# Designing an antibody against a bacterial TNase-like protein

A threonine on one strand of our target, a bacterial TNase-like domain-containing protein, hydrogen-bonds to both chains of the starting antibody Fv.

Target: MIGAVIMCLVVAASDADTVRCADGRRVRLAGISALERDGSCNSRPYCPAMRHKQAQPIAARLTLGRTIAFRVVGKSYDRDVGENKALRCALVQSGAAVEWPRYMRRYRLRGCGR

Starting design: VH: EVQLVESGGGLIQPGGSLRLSCAASGFDIEYYQISWVRQAPGKGLEWVSVIAEFGVTSYADSVKGRFTISRDNSKNTLYLQMSSLRAEDTAVYYCARLDFSPIGYWGQGTMVTVSS VL: DIQMTQSPFTLSASVGDRVTITCRASQSIYNFLNWYQQKPGKAPKLLIYATSFLDSGVPSRFSGSESGTDFTLTISSLQPEDFATYYCQQLRILRYTFGQGTKVEIK

Structure prediction before any mutation:
């Protein structure tokens, strides 16, 4: 349902760029990248310094137990790709994630600039 | 610094209409969930309404059909349009932002009195 | 709507006491529950979100837990500044209903 707004009741934050909703849906946050558990980065050269074990608890504090609206902008395997600027920018400002320019352009997202 | 400042409260007769404002500063209101919460004198908190990202809204059953939440992103201001006011709507009305921060933000409140 | 039944309505306690306040949800709300503190004439203050996460600057004597649809706020050793009214709020499905409140009074 690209273009739809979904309400995600967040029950898990598996890493800093993906949440799981109470209805079983998984949402990948649009336009950002976080390090994998093993420290790998698929978004080179746009990789955060913060390791998964530090980044995931930050994402959990921002998302767990909250209802978050996402605009679905794409699909990534079994996940909806969801846009929410306030959440994206909170994660970027914390250092848990970085903006990924290719996908920021692809989804026409506004940056976290001042 | 994040601030929320309510205004527009006052004395109104039953059946009347009133619009409350909540001026936000320190963040763009467009991107956050913001609620109206009220408290009748000597009583507990009652959630009234929320506006979420992308214009999603919700209302308590007690106000549905009579109150409308909205925002003007260019003025960074939240509104609550109240109509068909009743004595039981008498309360202090707060606006609050509670998402994407370890700190919940509340305004100071504005008093609405519905009385003959 | 999800109803939040808060108990007790009033609680008398002394400084140093362990205080327990309970909210029961009428249906599952997962961990989507906040606790607030309110002092007379003031706006409420967020204490706990997502059942057990302390908000910034909240003392560690406050804690939250759940068992099914029963949610508990605990103050491990009551301090003079903790005499206030406490509210739970459920946050499932954009219908953010509150419990009726618990007033904690000095004995």
């Amino acid at each position: 349902m690209i273009g739809a707004v979904i309400m995600c009741l967040v029950v898990a934050a598996s890493d800093a760029d993906t949440v799981r909703c109470a209805d079983g849906r998984r949402v990948r946050l649009a336009g950002i990248s976080a390090l994998e558990r093993d420290g790998s980065c698929n978004s080179r050269p746009y990789c955060p310094a913060m390791r998964h074990k530090q980044a995931q608890p930050i994402a959990a504090r921002l998302t767990l137990g909250r209802t978050i609206a996402f605009r679905v902008v794409g699909k990534s395997y079994d996940r909806d790709v969801g846009e929410n600027k306030a959440l994206r920018c909170a994660l970027v400002q914390s250092g848990a994630a970085v903006e990924w320019p290719r996908y920021m352009r692809r989804y026409r997202l506004r940056g976290c600039g001042r | 610094e994040v601030q929320l400042v309510e205004s527009g409260g006052g004395l109104i007769q039953p059946g009347g209409s009133l619009r409350l404002s909540c001026a936000a500063s320190g963040f763009d209101i467009e991107y956050y969930q913001i609620s109206w919460v009220r408290q009748a004198p000597g009583k507990g908190l009652e959630w009234v309404s929320v506006i979420a990202e992308f214009g999603v809204t919700s209302y308590a059953d007690s106000v549905k059909g009579r109150f409308t939440i909205s925002r003007d992103n260019s003025k960074n201001t939240l509104y609550l349009q109240m109509s068909s006011l009743r004595a039981e709507d008498t309360a202090v009305y707060y606006c609050a932002r509670l998402d994407f921060s370890p700190i919940g933000y509340w305004g100071q409140g504005t008093m609405v009195t519905v009385s003959s | 709507d999800i109803q939040m039944t808060q108990s007790p309505f009033t609680l008398s306690a002394s400084v140093g006491d362990r205080v327990t306040i309970t909210c029961r949800a009428s249906q599952s709300i997962y961990n989507f529950l906040n606790w607030y503190q309110q002092k007379p004439g003031k706006a409420p203050k967020l204490l706990i979100y997502a059942t057990s996460f302390l908000d910034s600057g909240v003392p560690s004597r406050f804690s939250g837990s759940e068992s099914g649809t029963d949610f508990t706020l605990t103050i491990s050793s009551l301090q003079p500044e903790d005499f206030a009214t406490y509210y739970c709020q459920q946050l499932r499905i954009l219908r953010y209903t509150f419990g009726q409140g618990t007033k904690v009074e000095i004995k």

That threonine is Thr67, with each chain numbered sequentially rather than by antibody convention. All structures and binding effects here are computed, not measured. Each design is compared with the baseline, the best one so far.

## Light-chain Arg92 to Ile

Light-chain Arg92, in CDR-L3, rests against target Leu9. Does isoleucine strengthen the hold?

Yes, predicted binding improves, and this becomes the baseline. Isoleucine keeps that contact, light-chain Ile93 gains a backbone hydrogen bond to target Thr67, and light-chain Asp55 forms a salt bridge with target Arg61. A compact nonpolar side chain probably suits the neighboring leucine better.

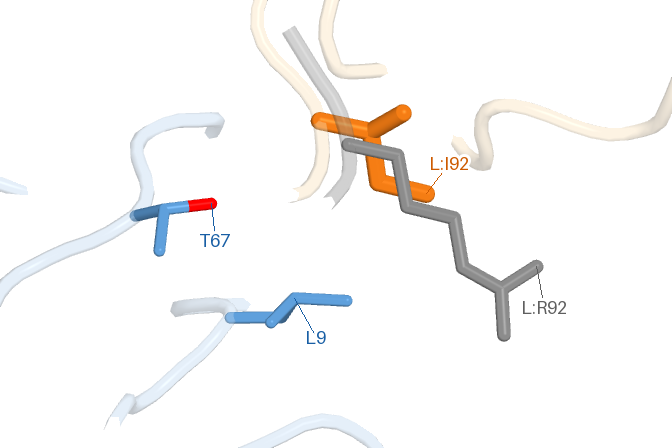
Light-chain Arg92 (gray) to Ile (orange), with target Leu9 and Thr67 (blue). Here and below, any dashes link polar atoms that lie close in one sampled model; some don't hold up in repeat predictions, and the text doesn't count them.

## Heavy-chain Glu53 to Val and Phe100 to Tyr, light-chain Phe32 to Glu

Heavy-chain Glu53 hydrogen-bonds to target Asn84, heavy-chain Phe100 sits among target Leu62, Ile68, Ala86 and Leu87, and light-chain Phe32 covers target Leu9 and Val10. What would you expect from these replacements?

Expect much weaker binding, with no reliable model of the complex. Adding polar groups to two greasy patches may be costly, though no single edit can be blamed.

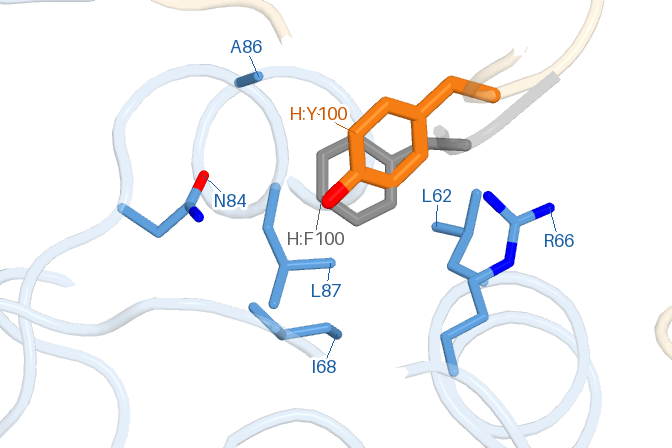
Heavy-chain Phe100 to Tyr, with target Leu62, Ile68 and Leu87.

## Heavy-chain Tyr31 to Arg, light-chain Leu91 to Ile and Ile92 to Val

Heavy-chain Tyr31 leans on target Lys85 and hydrogen-bonds to target Arg110; the light-chain pair meets target Thr67 and Leu9. Imagine all three replaced: how would affinity compare?

Predicted affinity is far lower, and the antibody cannot be confidently placed. Repulsion between the new arginine and those basic residues is one possible cause.

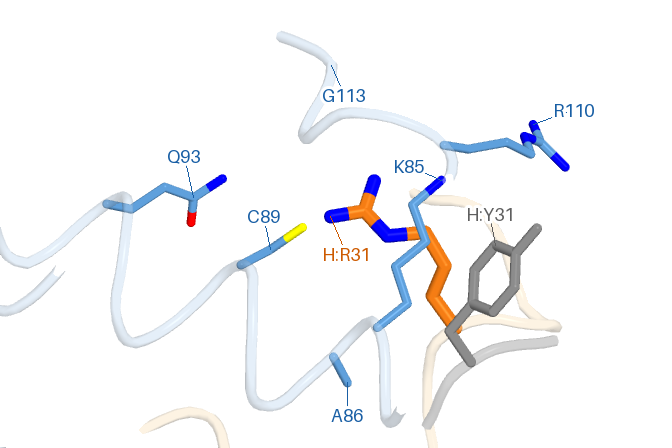
Heavy-chain Tyr31 to Arg, with target Lys85 and Arg110.

## Light-chain Asn31 to Ser

This CDR-L1 asparagine only grazes target Leu64 and Gly65. Does serine tighten the grip?

No, modelled binding weakens. Serine makes no lasting contact, light-chain Phe32 trades target Val10 for Leu64, and light-chain Leu91 loses its bond to target Thr67. This edge position may help seat its neighbors.

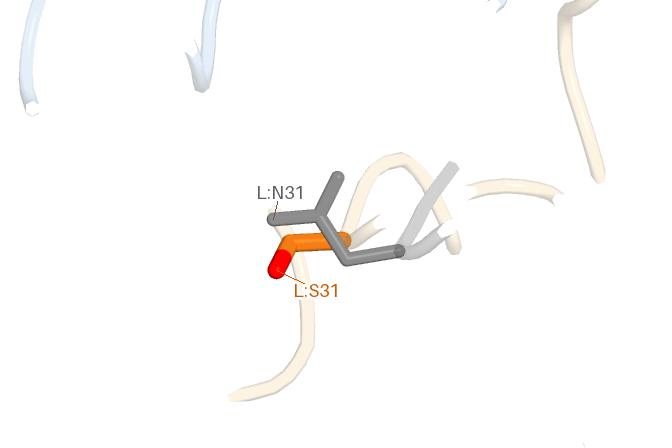
Light-chain Asn31 to Ser, with the old binder overlaid on the new pose.

## Heavy-chain Phe100 to His and Pro102 to Arg, light-chain Leu94 to Met

Heavy-chain Phe100 occupies the patch around target Ile68, heavy-chain Pro102 brushes target Arg61, and light-chain Leu94 lies against target Met7 and Thr67. What should we expect?

Expect far weaker binding; no dependable pose emerges. Histidine is more polar than phenylalanine, and arginine brings like charges together, so either could contribute.

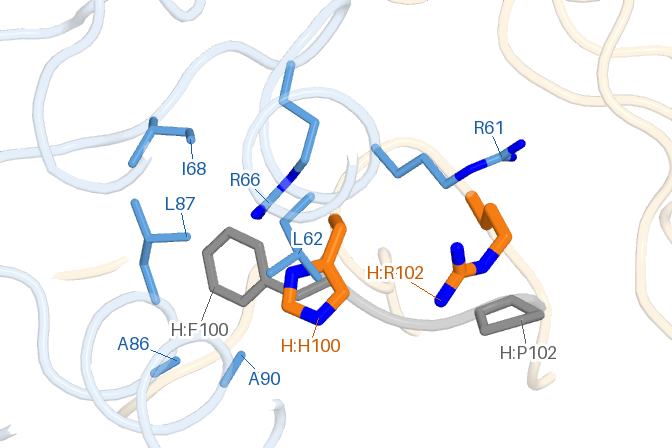
Heavy-chain Phe100 to His and Pro102 to Arg, with target Arg61, Arg66 and Ile68.

## Heavy-chain Thr57 to Ile, light-chain Asn31 to Ile and Tyr96 to Phe

Heavy-chain Thr57 has no regular target partner, light-chain Asn31 skims target Leu64 and Gly65, and light-chain Tyr96 just reaches target Thr67. How would this greasier design compare?

Computed affinity is higher, and all three edits enter the baseline. Light-chain Ile31 now presses on target Leu64 and Gly65, and light-chain Phe32 adds target Val11. The other two new residues make no steady contact, so position 31 is a plausible but unproven source of the gain.

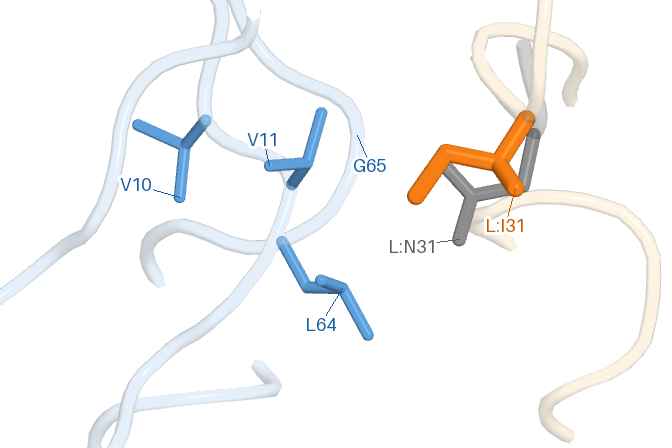
Light-chain Asn31 to Ile, with target Val10, Val11, Leu64 and Gly65.

## Heavy-chain Pro102 to Leu, light-chain Phe53 to Tyr and Leu91 to Asn

Heavy-chain Pro102 now bonds through its backbone to target Arg61. Light-chain Phe53 covers target Leu64, while light-chain Leu91 hardly meets target Gly65 and Thr67. Do these edits strengthen the hold?

Yes, predicted binding strengthens, giving a new baseline. Light-chain Asn91 hydrogen-bonds to target Thr67 and the Gly65 backbone, heavy-chain Leu102 lies along target Arg66, and the tyrosine keeps target Leu64. Pairing an amide with exposed backbone plausibly helps, though the edits share the credit.

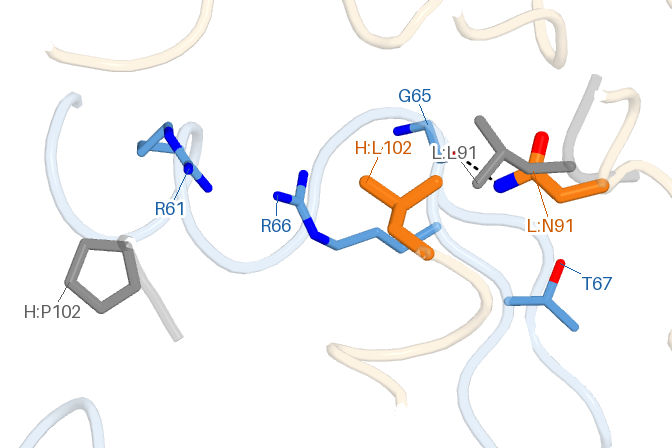
Light-chain Leu91 to Asn and heavy-chain Pro102 to Leu, with target Gly65, Arg66 and Thr67.

## Heavy-chain Ser101 to Gly

This CDR-H3 serine sits against target Thr67 and hydrogen-bonds to its backbone. What would you expect from glycine?

Expect weaker binding. Glycine keeps only a glancing contact, and the lost bond and packing probably explain the cost in this setting.

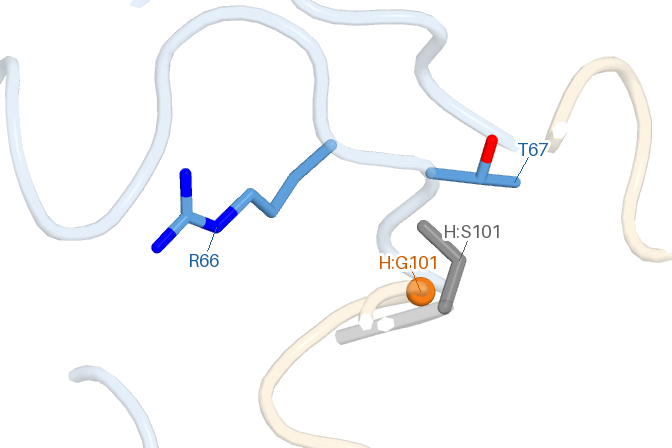
Heavy-chain Ser101 to Gly, with target Arg66 and Thr67.

## Heavy-chain Ile29 to Leu, Ile34 to Met and Gly104 to Ala

None of these CDR-H1 and CDR-H3 residues consistently touches the target. Imagine changing only them: where would affinity land?

Far below the baseline, by prediction. Light-chain Ile31 actually gains packing on target Leu64 and Gly65, so the contacts do not explain the drop.

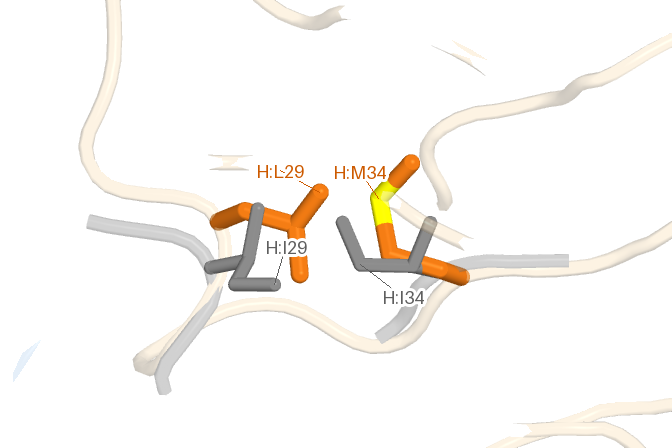
Heavy-chain Ile29 to Leu and Ile34 to Met, with no target residue close enough to draw.

## Heavy-chain Ile29 to Leu, Ser101 to Gly and Ile103 to Phe

Of these, only the serine engages the target, at Thr67. Does the combination improve the hold?

Yes, modelled binding strengthens, and all three edits join the baseline. The serine's bond disappears, but heavy-chain Phe100 bonds backbone to backbone with target Thr67 and reaches target Asn84, while heavy-chain Glu53 bonds to the backbone of target Ala69. Since glycine alone is unfavorable, its companions may let the loop settle differently.

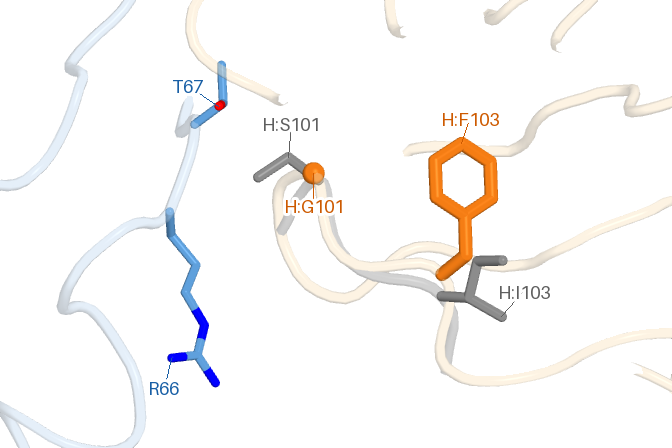
Heavy-chain Ser101 to Gly and Ile103 to Phe, with target Arg66 and Thr67.

## Heavy-chain Phe100 to Asn and Gly101 to Gln, light-chain Tyr49 to Phe

Heavy-chain Phe100 nestles against target Ile68 and Leu87, heavy-chain Gly101 grazes target Thr67, and light-chain Tyr49, in the framework, meets target Arg66. What do you expect?

Expect much weaker binding, without a trustworthy pose. Losing the large nonpolar ring is a likely cause, though glutamine might also crowd the loop.

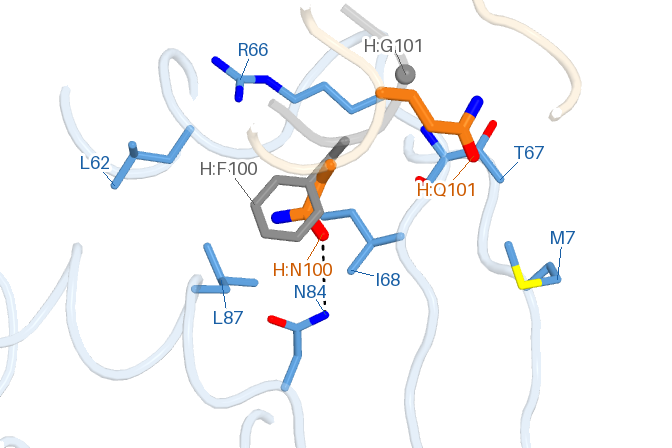
Heavy-chain Phe100 to Asn and Gly101 to Gln, with target Thr67, Ile68 and Leu87.

## Light-chain Tyr53 to Leu, Asn91 to Gly and Leu94 to Ile

The tyrosine covers target Leu64, the asparagine bonds to target Gly65 and Thr67, and the leucine rests on target Met7. How would affinity compare after these swaps?

It is predicted to be far lower. Glycine retains only its backbone bond to target Thr67, and both nonpolar contacts become marginal. Several loosened contacts probably add up.

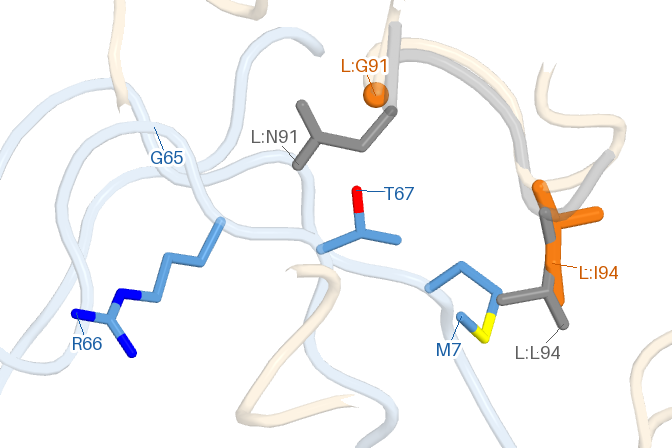
Light-chain Asn91 to Gly and Leu94 to Ile, with target Met7, Gly65 and Thr67.

## Heavy-chain Gln33 to Gly and Phe54 to Tyr, light-chain Phe32 to Tyr

Heavy-chain Gln33 bonds to the backbone of target Thr67. Heavy-chain Phe54 covers target Val5 and Ala69 through Arg71, and light-chain Phe32 covers target Leu9 through Val11. Do these edits strengthen binding?

No, computed binding falls sharply, and the pose is uncertain. The missing amide or the hydroxyls added to largely nonpolar contacts could be responsible.

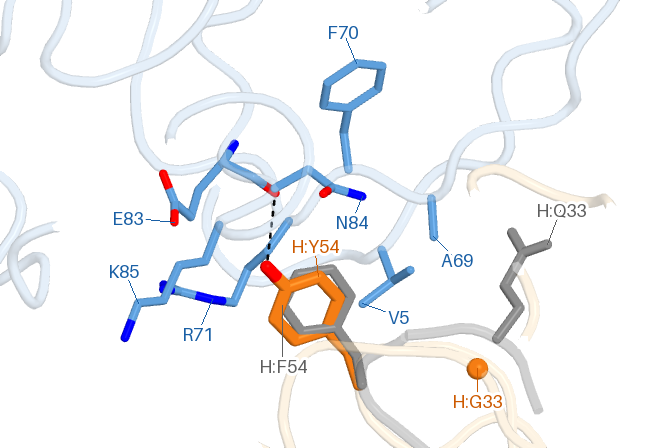
Heavy-chain Phe54 to Tyr and Gln33 to Gly, with target Val5, Ala69 and Phe70.

## Heavy-chain Phe54 to His, light-chain Ile31 to Val and Ala50 to Leu

Heavy-chain Phe54 occupies that same patch, light-chain Ile31 skims target Val10, Leu64 and Gly65, and light-chain Ala50 abuts target Leu64. What would you expect here?

Expect weaker binding. Histidine adds bonds to the backbone of target Arg71 and Glu83, and leucine reaches target Gly65, but valine loses touch, and light-chain packing on target Val10 and Arg66 lapses. The new bonds may not repay those losses.

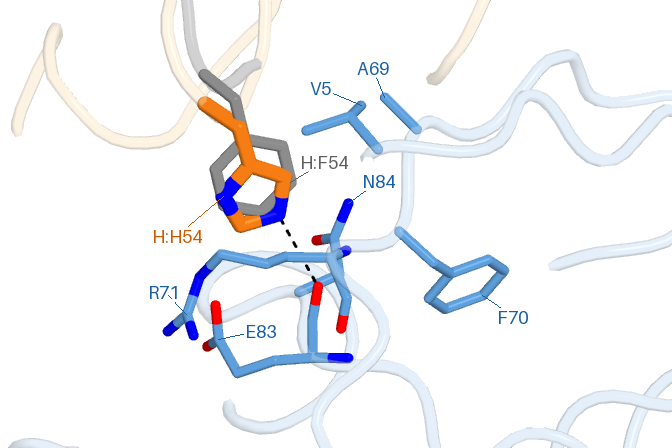
Heavy-chain Phe54 to His, with target Val5, Arg71 and Glu83.

## Heavy-chain Gly101 to Leu, light-chain Ile31 to Leu and Phe32 to Asn

The glycine brushes target Thr67 and the isoleucine target Leu64, while the phenylalanine spans target Leu9 through Val11 and Gly65. Picture all three replaced: how does affinity compare?

Modelled affinity is much lower. The antibody shifts, bringing heavy-chain Leu101 and light-chain Asn32 to target Arg66 and light-chain Leu31 to target Arg61. Heavy-chain Gln33 and Glu53 lose their bonds to the target backbone. The lost ring or added bulk may force the move.

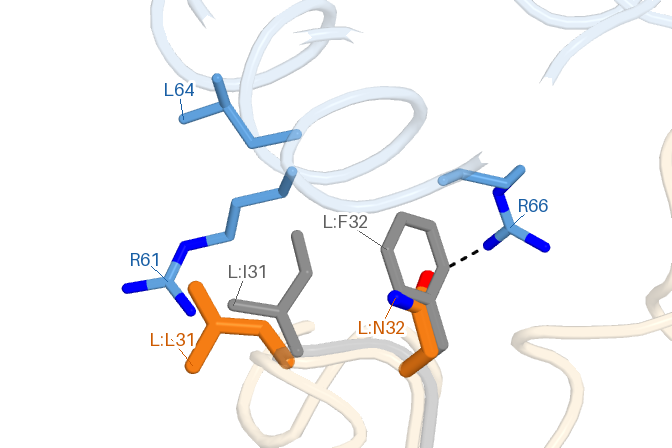
Light-chain Phe32 to Asn and Ile31 to Leu, with the old binder overlaid on the new pose beside target Arg61, Leu64 and Arg66.

## Light-chain Ile92 to Val

In this baseline, the isoleucine only grazes target Leu9. Does valine strengthen the hold?

No, predicted binding stays roughly level, and the baseline stands. Valine lightly touches target Leu9 and Thr67, suggesting that either branched side chain serves.

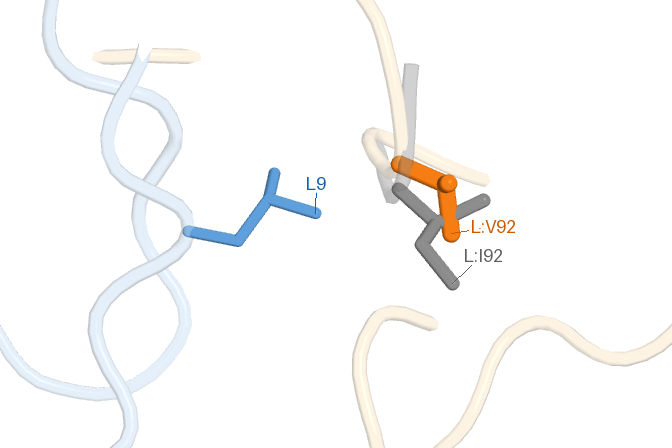
Light-chain Ile92 to Val, with target Leu9.

## What the target wants

The best design, predicted to bind far better than the start, carries heavy-chain Leu29, Ile57, Gly101, Leu102 and Phe103 with light-chain Ile31, Tyr53, Asn91, Ile92 and Phe96.

Its sequence: VH: EVQLVESGGGLIQPGGSLRLSCAASGFDLEYYQISWVRQAPGKGLEWVSVIAEFGVISYADSVKGRFTISRDNSKNTLYLQMSSLRAEDTAVYYCARLDFGLFGYWGQGTMVTVSS VL: DIQMTQSPFTLSASVGDRVTITCRASQSIYIFLNWYQQKPGKAPKLLIYATSYLDSGVPSRFSGSESGTDFTLTISSLQPEDFATYYCQQNIILRFTFGQGTKVEIK

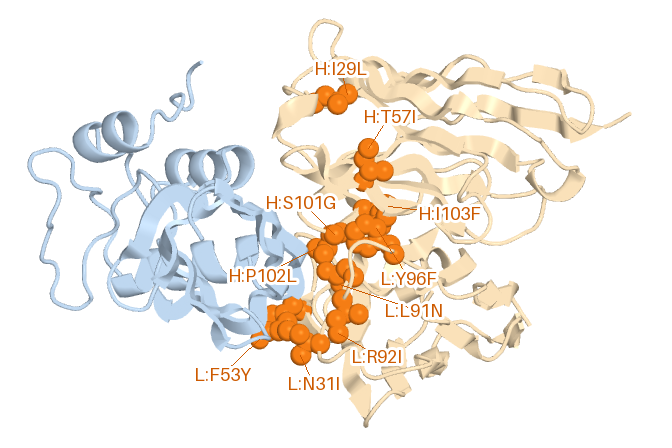
The final complex, target pale blue and binder pale orange, with changed side chains as orange spheres.

The predictions favor phenylalanine on three largely nonpolar patches: heavy-chain 100 by target Ile68 and Leu87, heavy-chain 54 by target Val5 and Phe70, and light-chain 32 over target Leu9 through Val11. Between them, the target stretch from Gly65 to Ala69 takes hydrogen bonds from heavy-chain Gln33 and Glu53, light-chain Asn91 and the CDR-H3 backbone.

Around this core, they favor a branched nonpolar residue at light-chain 92, leucines at light-chain 94 and heavy-chain 102, and an aromatic ring at light-chain 53. They disfavor serine at light-chain 31, and glycine at heavy-chain 101 without its accompanying edits. They also suggest, from combined edits only, avoiding more polar replacements for the three phenylalanines and new positive charge near the target's basic residues.